The binder covers a mostly helical surface of a DUF2789 domain-containing protein from Pseudomonadota. This surface combines a patch of leucines and alanines, a tryptophan with acidic neighbours, and a histidine near the N-terminus. Every structure and outcome here is computed, and none comes from a measurement.

Target sequence: MEPVDHDMCELFAQLGLPSEPDAVRDFIRRHRPLASGVQLHEASLWTPAQAALLRDALQQDSDWAGVVDRLNAALHP

Starting antibody Fv: VH: QVQLVQSGAEVKKPGESVKVSCKASGYTFTLYSTHWVRQAPGQGLEWMGWIMAILDREQYNEKFKGRVTITADKSTSTAYMELSSLRSEDTAVYYCARLFSKRQYWGQGTTVTVSS VL: DIQMTQSPSSLSASVGDRVTITCKASQNIYNWLAWYQQKPGKAPKLLISSDGIRASGVPSRFSGSGSGTDFTLTISSLQPEDFATYFCQQNDPTTLTFGQGTKVEIK

Predicted complex (target, then binder):
Amino acid sequence: MEPVDHDMCELFAQLGLPSEPDAVRDFIRRHRPLASGVQLHEASLWTPAQAALLRDALQQDSDWAGVVDRLNAALHP
Amino acid sequence: QVQLVQSGAEVKKPGESVKVSCKASGYTFTLYSTHWVRQAPGQGLEWMGWIMAILDREQYNEKFKGRVTITADKSTSTAYMELSSLRSEDTAVYYCARLFSKRQYWGQGTTVTVSS
Amino acid sequence: DIQMTQSPSSLSASVGDRVTITCKASQNIYNWLAWYQQKPGKAPKLLISSDGIRASGVPSRFSGSGSGTDFTLTISSLQPEDFATYFCQQNDPTTLTFGQGTKVEIK
């Protein structure tokens, strides 16, 4: 499992999820891999608000987009 | 450009409440947490709490439990901090801020003076 | 819950001096500590982010070091514009705590 940095933990806090490093690692382990062809924000595990945050964050802020890209990669190994 | 513009200075008496506004522009307000931080004259910074409007989630510093309410109006991209049961030690400059670890934006500050 | 203790509370220094400010956390915070500079009448300015990286536009004379509970901000050669108050901040994604500050004054 890749190291979980502060930015990833901050993303989880923004999503309203447990955001400690171990909790983030456990979340990724439990939900990987996402089904083939499913974009991150389309996954059924998100609430509508969480999905909107993930979709729009990719489109609007390069720093935030990079964190979301890394989460997508972690869930699509 | 990203801006956070706060409401004007307030003078209050002990026991009253104050509500400070923070209007965001230049970014999608609902996708970022908004923090409130205060600074008494000659003192350090004190974090009060945050709101994440898209999720309707707030977090508060335990010190202010029961006295602070942080809200947001998504339609106007405005966050609010209301502090009740004011005391003289609540005299401070109150800041709103978007505190992402790499890029941060702060409001200009709102001076609240509590005096009898 | 996490307490941040900064030392010294103030110091006097001359232009060109090396300045060191320390910050101690009451528990392990990994490397999740940020440093800020504040000048009178202004909002704080981020110097070092929680991942240990200088913020955009911050001169290379500013550096942060440490992990766990003990952290240091170093200004390698103090400049006239560096006379200010400096704060550390533990930056847990859900709660934040600032140190009480260190005022750097001209000698």

Binder residues carry H: for the heavy chain or L: for the light chain, and are numbered sequentially along each chain. Residues without a prefix, such as H6 and L15, belong to the target.

At the start, CDR-H2 lies over L15, A49, A52 and L53, while CDR-H1 reaches Q14, Q60 and W64. CDR-H3 faces the acidic D7, E10 and D63, and the light chain covers H6, C9 and P21. Each mutant is made from, and compared with, the best design so far, called the parent.

## H:F100E + L:S50D

In this binder, H:F100E + L:S50D is predicted to reduce binding sharply. In CDR-H3, H:F100 rests against E10, D63 and W64. Glutamate gives up those contacts and puts a negative charge beside D63. The aspartate in CDR-L2 gains a hydrogen bond to H6, so lost packing and repulsion at H:100 are the likelier cause, though the pair does not isolate it. The parent stays.

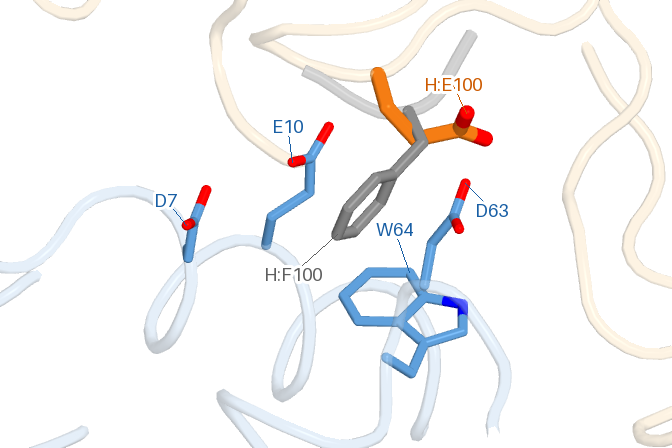
H:F100E is shown with the old side chain in gray, the new one in orange, and target residues D7, E10, D63 and W64 in blue. Throughout, dashed lines are the polar contacts of just the one model drawn; a bond that most other predictions lack is treated as absent in the text.

## L:I53T + L:N91G

Introduced together, L:I53T + L:N91G is a predicted improvement for binding. Position L:53 in CDR-L2 has no lasting target contact before or after, and L:91 in CDR-L3 keeps its backbone hydrogen bond to H6. The contacts do not explain the gain, although glycine might let the loop settle more easily beside H6. Both mutations are carried forward.

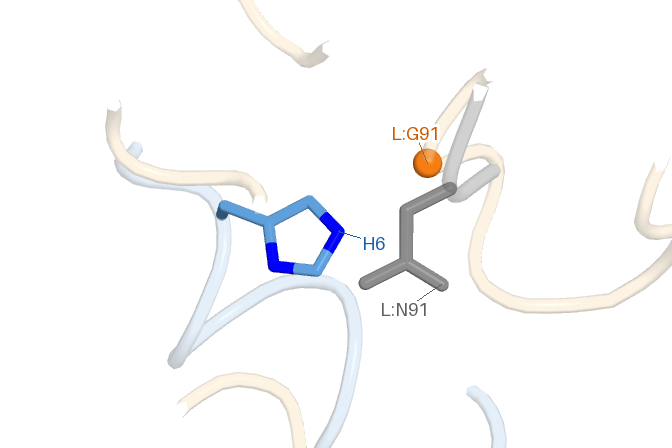
L:N91G is shown beside target residue H6.

## H:S101H + L:W32Y

H:S101H + L:W32Y is worth a look, because it impairs predicted binding. Histidine in CDR-H3 keeps the serine's hydrogen bond to D7 but loses its side-chain bond to E10. In CDR-L1, the tryptophan spans H6, C9 and P21, whereas tyrosine here reaches only H6. Either loss could matter, and neither mutation is kept.

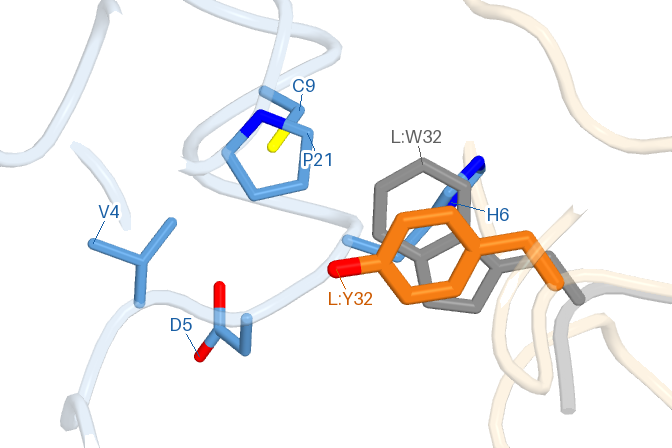
L:W32Y is shown with target residues H6, C9 and P21.

## H:Y32F + L:W32Y

After H:Y32F + L:W32Y, the modelled interface is plausibly less stable. This time L:Y32 retains H6, C9 and P21 and adds a hydrogen bond to the V4 backbone. In CDR-H1, phenylalanine keeps W64 and adds D61, while neighbouring H:L31 loses A57. These contacts offer no clear reason for the decline, and the parent stays.

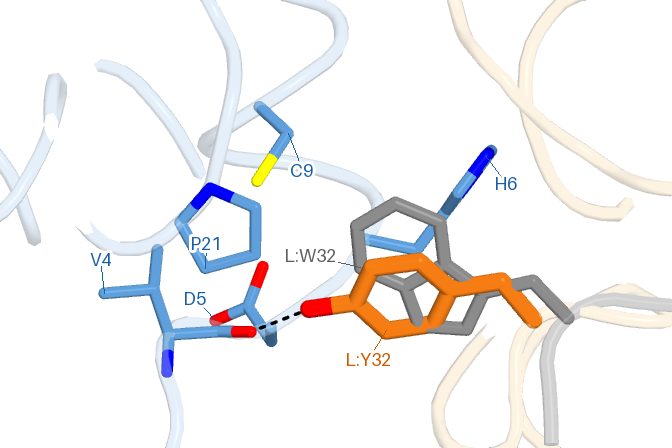
L:W32Y is shown with target residues V4, H6, C9 and P21.

## L:W32F

In this binder, L:W32F leaves predicted binding about the same. Phenylalanine covers H6, C9 and P21 as tryptophan does, and also touches D5. A single aromatic ring therefore seems sufficient here. With no clear gain, the parent keeps tryptophan.

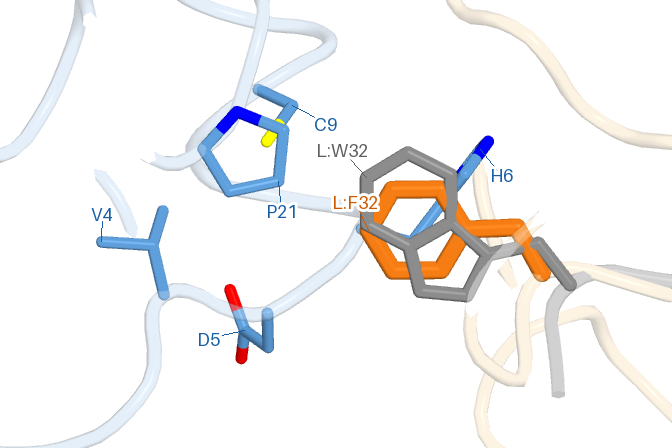
L:W32F is shown with target residues D5, H6, C9 and P21.

## L:W32L

Introduced at the same position, L:W32L is a large setback for predicted binding. Leucine touches V4 and H6 but leaves C9 and P21, and the backbone hydrogen bond from L:G91 to H6 disappears. The contrast with phenylalanine suggests that being hydrophobic is not enough, and that this patch suits a flat ring. Leucine is dropped.

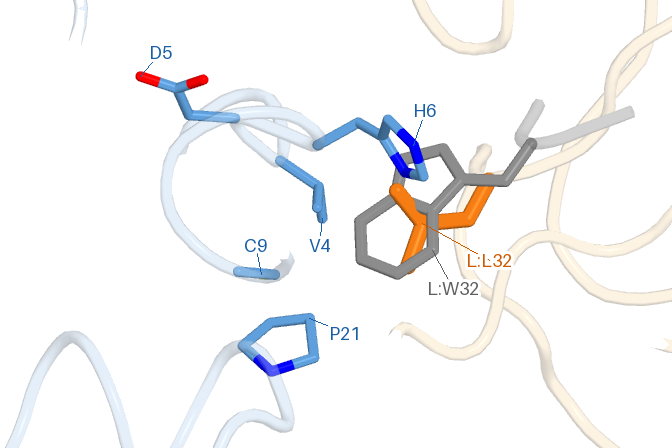
L:W32L is shown with target residues V4, H6, C9 and P21.

## H:T28P + L:G91F

H:T28P + L:G91F deserves attention, because it weakens computed binding. Proline in CDR-H1 loses the threonine's hydrogen bond to Q60 and only grazes Q60 and S62. Phenylalanine leans against H6, but the backbone bond that glycine makes there is gone, as is the one between H:S33 and Q14. The new packing may not repay these polar losses. The parent stays.

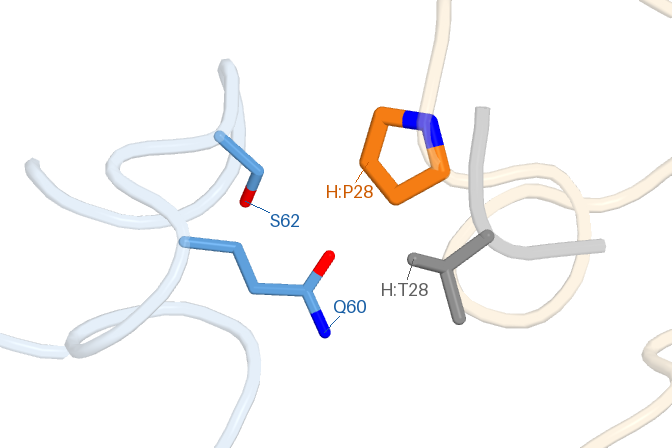
H:T28P is shown with target residues Q60 and S62.

## H:L55W

The predicted interface after H:L55W is plausibly less stable. This CDR-H2 leucine sits against L15 and A49. Tryptophan keeps both, adds Q14 and Q50, and hydrogen-bonds to the Q14 backbone. However, H:S33 loses its backbone bond to Q14 and H:R57 leaves G16, so the bulky ring may gain its contacts at its neighbours' expense. Leucine stays.

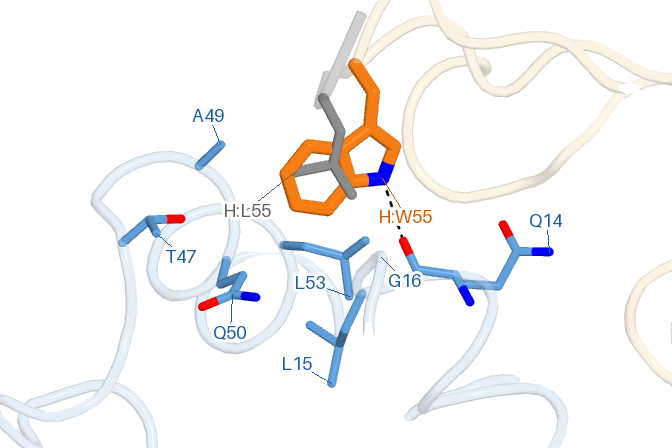
H:L55W is shown with target residues Q14, L15, G16, A49 and Q50.

## H:L55N + L:G91P

In this binder, H:L55N + L:G91P is expected to reduce binding greatly. Asparagine trades hydrophobic contact with L15 and A49 for a hydrogen bond to the Q14 backbone. Proline, which has no backbone NH, touches H6 but loses the hydrogen bond to it. H:S33 again loses its backbone bond to Q14. Either mutation could be responsible, and both are dropped.

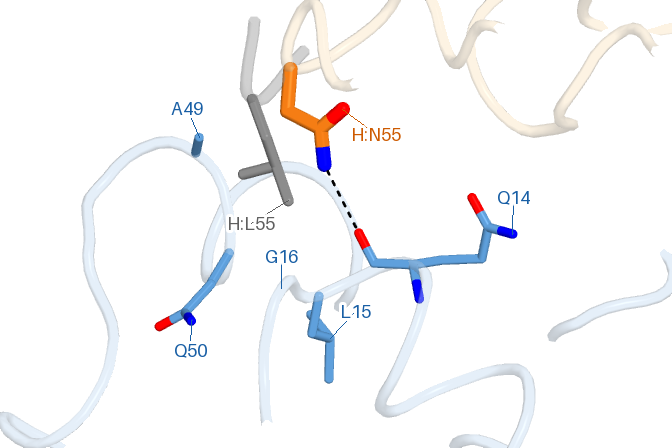
H:L55N is shown with target residues Q14, L15 and A49.

## H:S101A

Introduced into CDR-H3, H:S101A is an improvement for predicted binding. The serine hydroxyl bonds to D7 and E10. Alanine gives up those bonds, keeps the backbone bond to E10, and settles against D63 and W64. A close fit beside the target's tryptophan seems worth more than hydrogen bonds that water could also supply. This mutant becomes the parent.

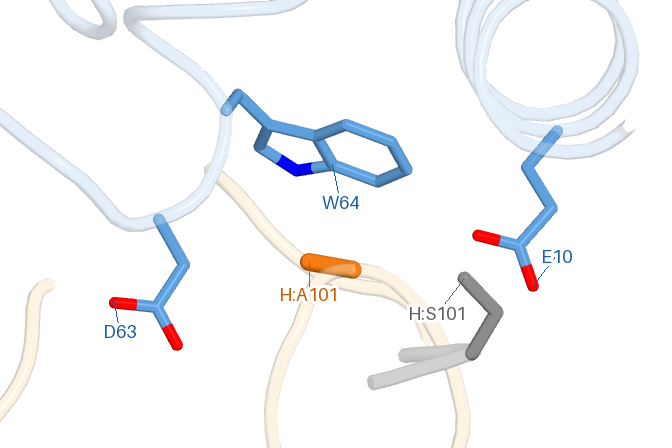
H:S101A is shown with target residues E10, D63 and W64, with the old binder laid onto the new pose.

## L:D51T + L:G91Y

L:D51T + L:G91Y is worth examining, because it severely impairs predicted binding. Threonine in CDR-L2 removes a negative charge near D7, which would ordinarily help, but makes no lasting contact. Tyrosine keeps the backbone bond to H6 and presses against that residue, while L:S50 loses touch with it. Crowding around H6 is one possible explanation. The parent stays.

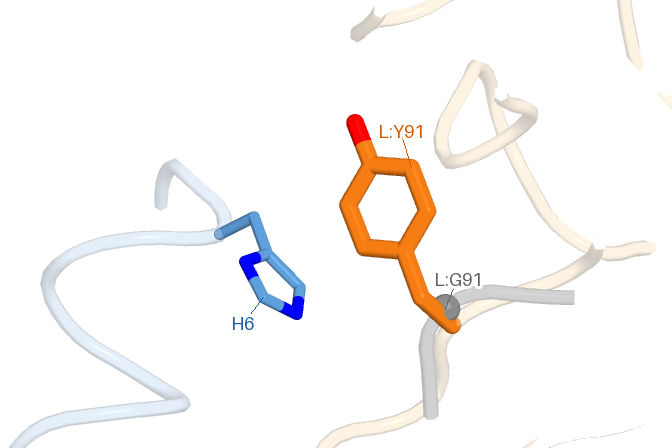
L:G91Y is shown beside target residue H6.

## H:Y32F + H:F100W

After H:Y32F + H:F100W, the modelled interface is plausibly much less stable. In the current parent, H:Y32 lies against D63 and W64 and hydrogen-bonds to the D63 backbone. Phenylalanine, lacking the hydroxyl, keeps only W64. Tryptophan at H:100 meets E10 and W64 just as the smaller ring does, so its bulk brings no new partner. The two effects cannot be separated, and neither mutation is kept.

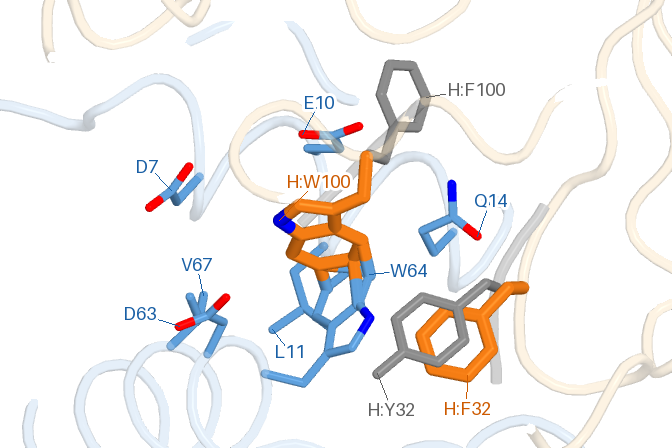
H:Y32F + H:F100W is shown with target residues E10, Q14, D63 and W64.

## H:Y32L

In this binder, H:Y32L strongly reduces predicted binding. Leucine still touches D63 and W64 but cannot make the tyrosine's hydrogen bond. H:L31 leaves A57, and the backbone bonds from H:S33 to Q14 and from H:A101 to E10 also vanish. Tyrosine appears to help seat both CDR-H1 and CDR-H3, and it stays.

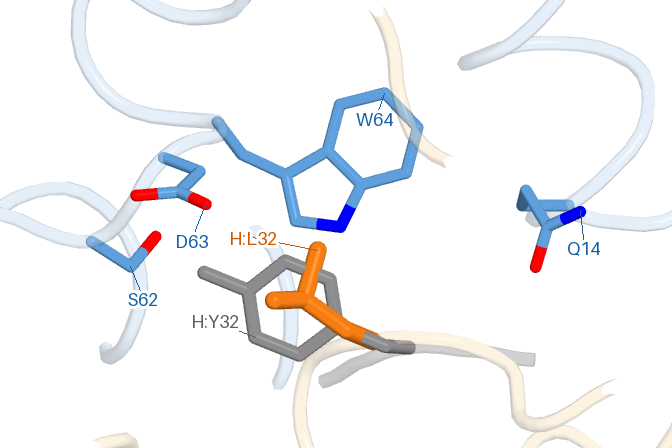
H:Y32L is shown with target residues Q14, S62, D63 and W64.

## H:R103L

Introduced into CDR-H3, H:R103L is a major setback for computed binding. Arginine forms a salt bridge with D63, which leucine hardly reaches. H:Y32 also loses its packing against D63, and H:L31 its contact with A57. This acidic site probably needs the long, positive side chain, and arginine is retained.

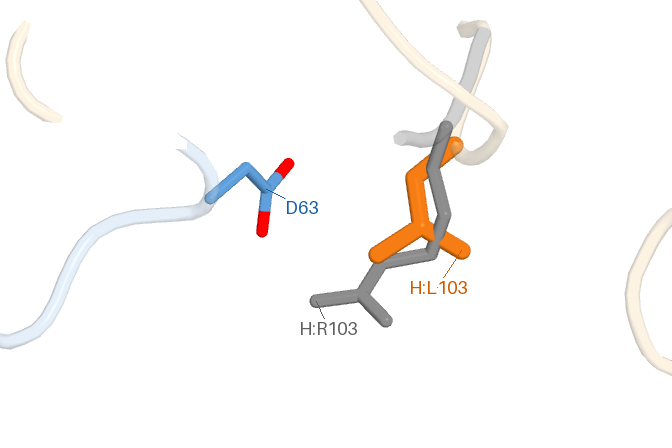
H:R103L is shown beside target residue D63.

## L:G91S

L:G91S is worth a look, because it impairs predicted binding. The backbone hydrogen bond to H6 survives, so the contacts do not account for the loss. Every other residue seen at L:91 also belongs to a design that fares worse than its glycine counterpart, but only this comparison isolates the position. Tight space or a backbone shape suited to glycine may be the reason. Glycine stays.

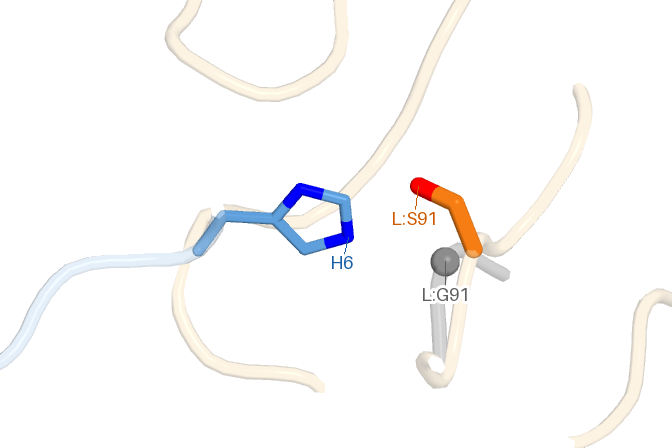
L:G91S is shown beside target residue H6.

## H:S33A + H:A101P

The modelled interface after H:S33A + H:A101P is plausibly more stable. In CDR-H1, alanine replaces the serine's side-chain hydrogen bond to Q14 with packing and keeps the backbone bond. Proline stays against D63 and W64 but loses the backbone bond to E10, while H:F100 exchanges W64 for H6. Proline may stiffen CDR-H3 in a useful shape, though neither mutation can be credited alone. Both are carried forward.

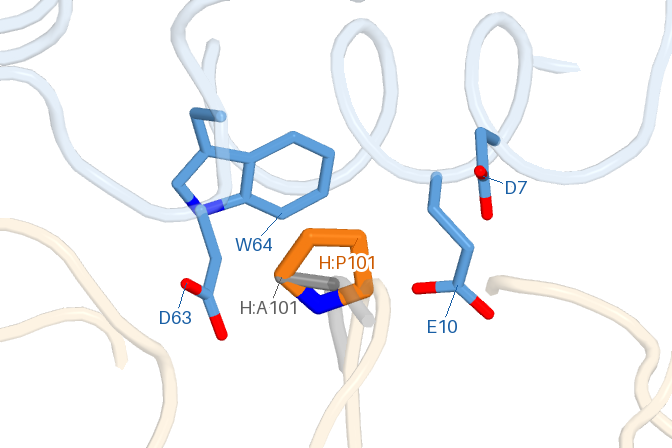
H:A101P is shown with target residues D7, E10, D63 and W64.

## What the target wants

The best design overall carries H:S33A + H:S101P + L:I53T + L:N91G. It is predicted to bind far better than the starting design, and its interface is modelled with confidence.

Final sequence: VH: QVQLVQSGAEVKKPGESVKVSCKASGYTFTLYATHWVRQAPGQGLEWMGWIMAILDREQYNEKFKGRVTITADKSTSTAYMELSSLRSEDTAVYYCARLFPKRQYWGQGTTVTVSS VL: DIQMTQSPSSLSASVGDRVTITCKASQNIYNWLAWYQQKPGKAPKLLISSDGTRASGVPSRFSGSGSGTDFTLTISSLQPEDFATYFCQQGDPTTLTFGQGTKVEIK

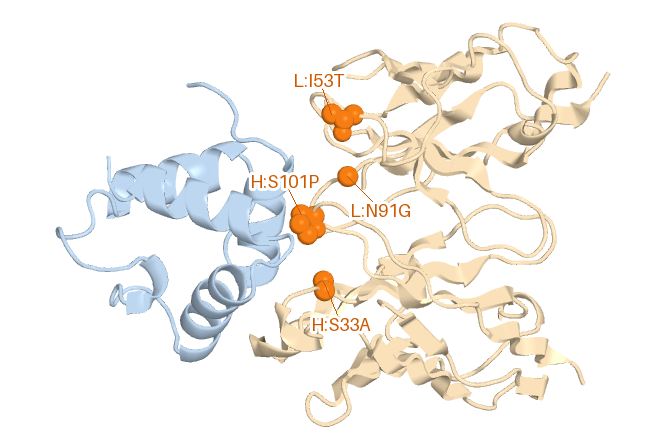
The whole final complex is shown with the target in pale blue, the binder in pale orange, and the side chains that differ from the start as orange spheres.

Around D63 and W64, the predictions favor a tyrosine at H:32 that both packs and hydrogen-bonds, an arginine at H:103 for the salt bridge, and a compact nonpolar residue at H:101. H:R98 also pairs with D63 in the final model. Over H6, C9 and P21, they favor tryptophan or phenylalanine at L:32, with glycine at L:91.

The hydrophobic patch is covered by H:L31, H:M52, H:I54 and H:L55. Only H:55 is varied, and leucine fares best there. Alanine at H:33, phenylalanine at H:100 and threonine at H:28 are supported only by paired mutations.

The predictions argue against leucine at H:32, L:32 or H:103, against adding a side chain at L:91, and, less directly, against an acid at H:100 beside D63. They also warn against adding bulk simply to gain contacts, as at H:55, where the larger residue touches more of the target while its neighbours lose their hold.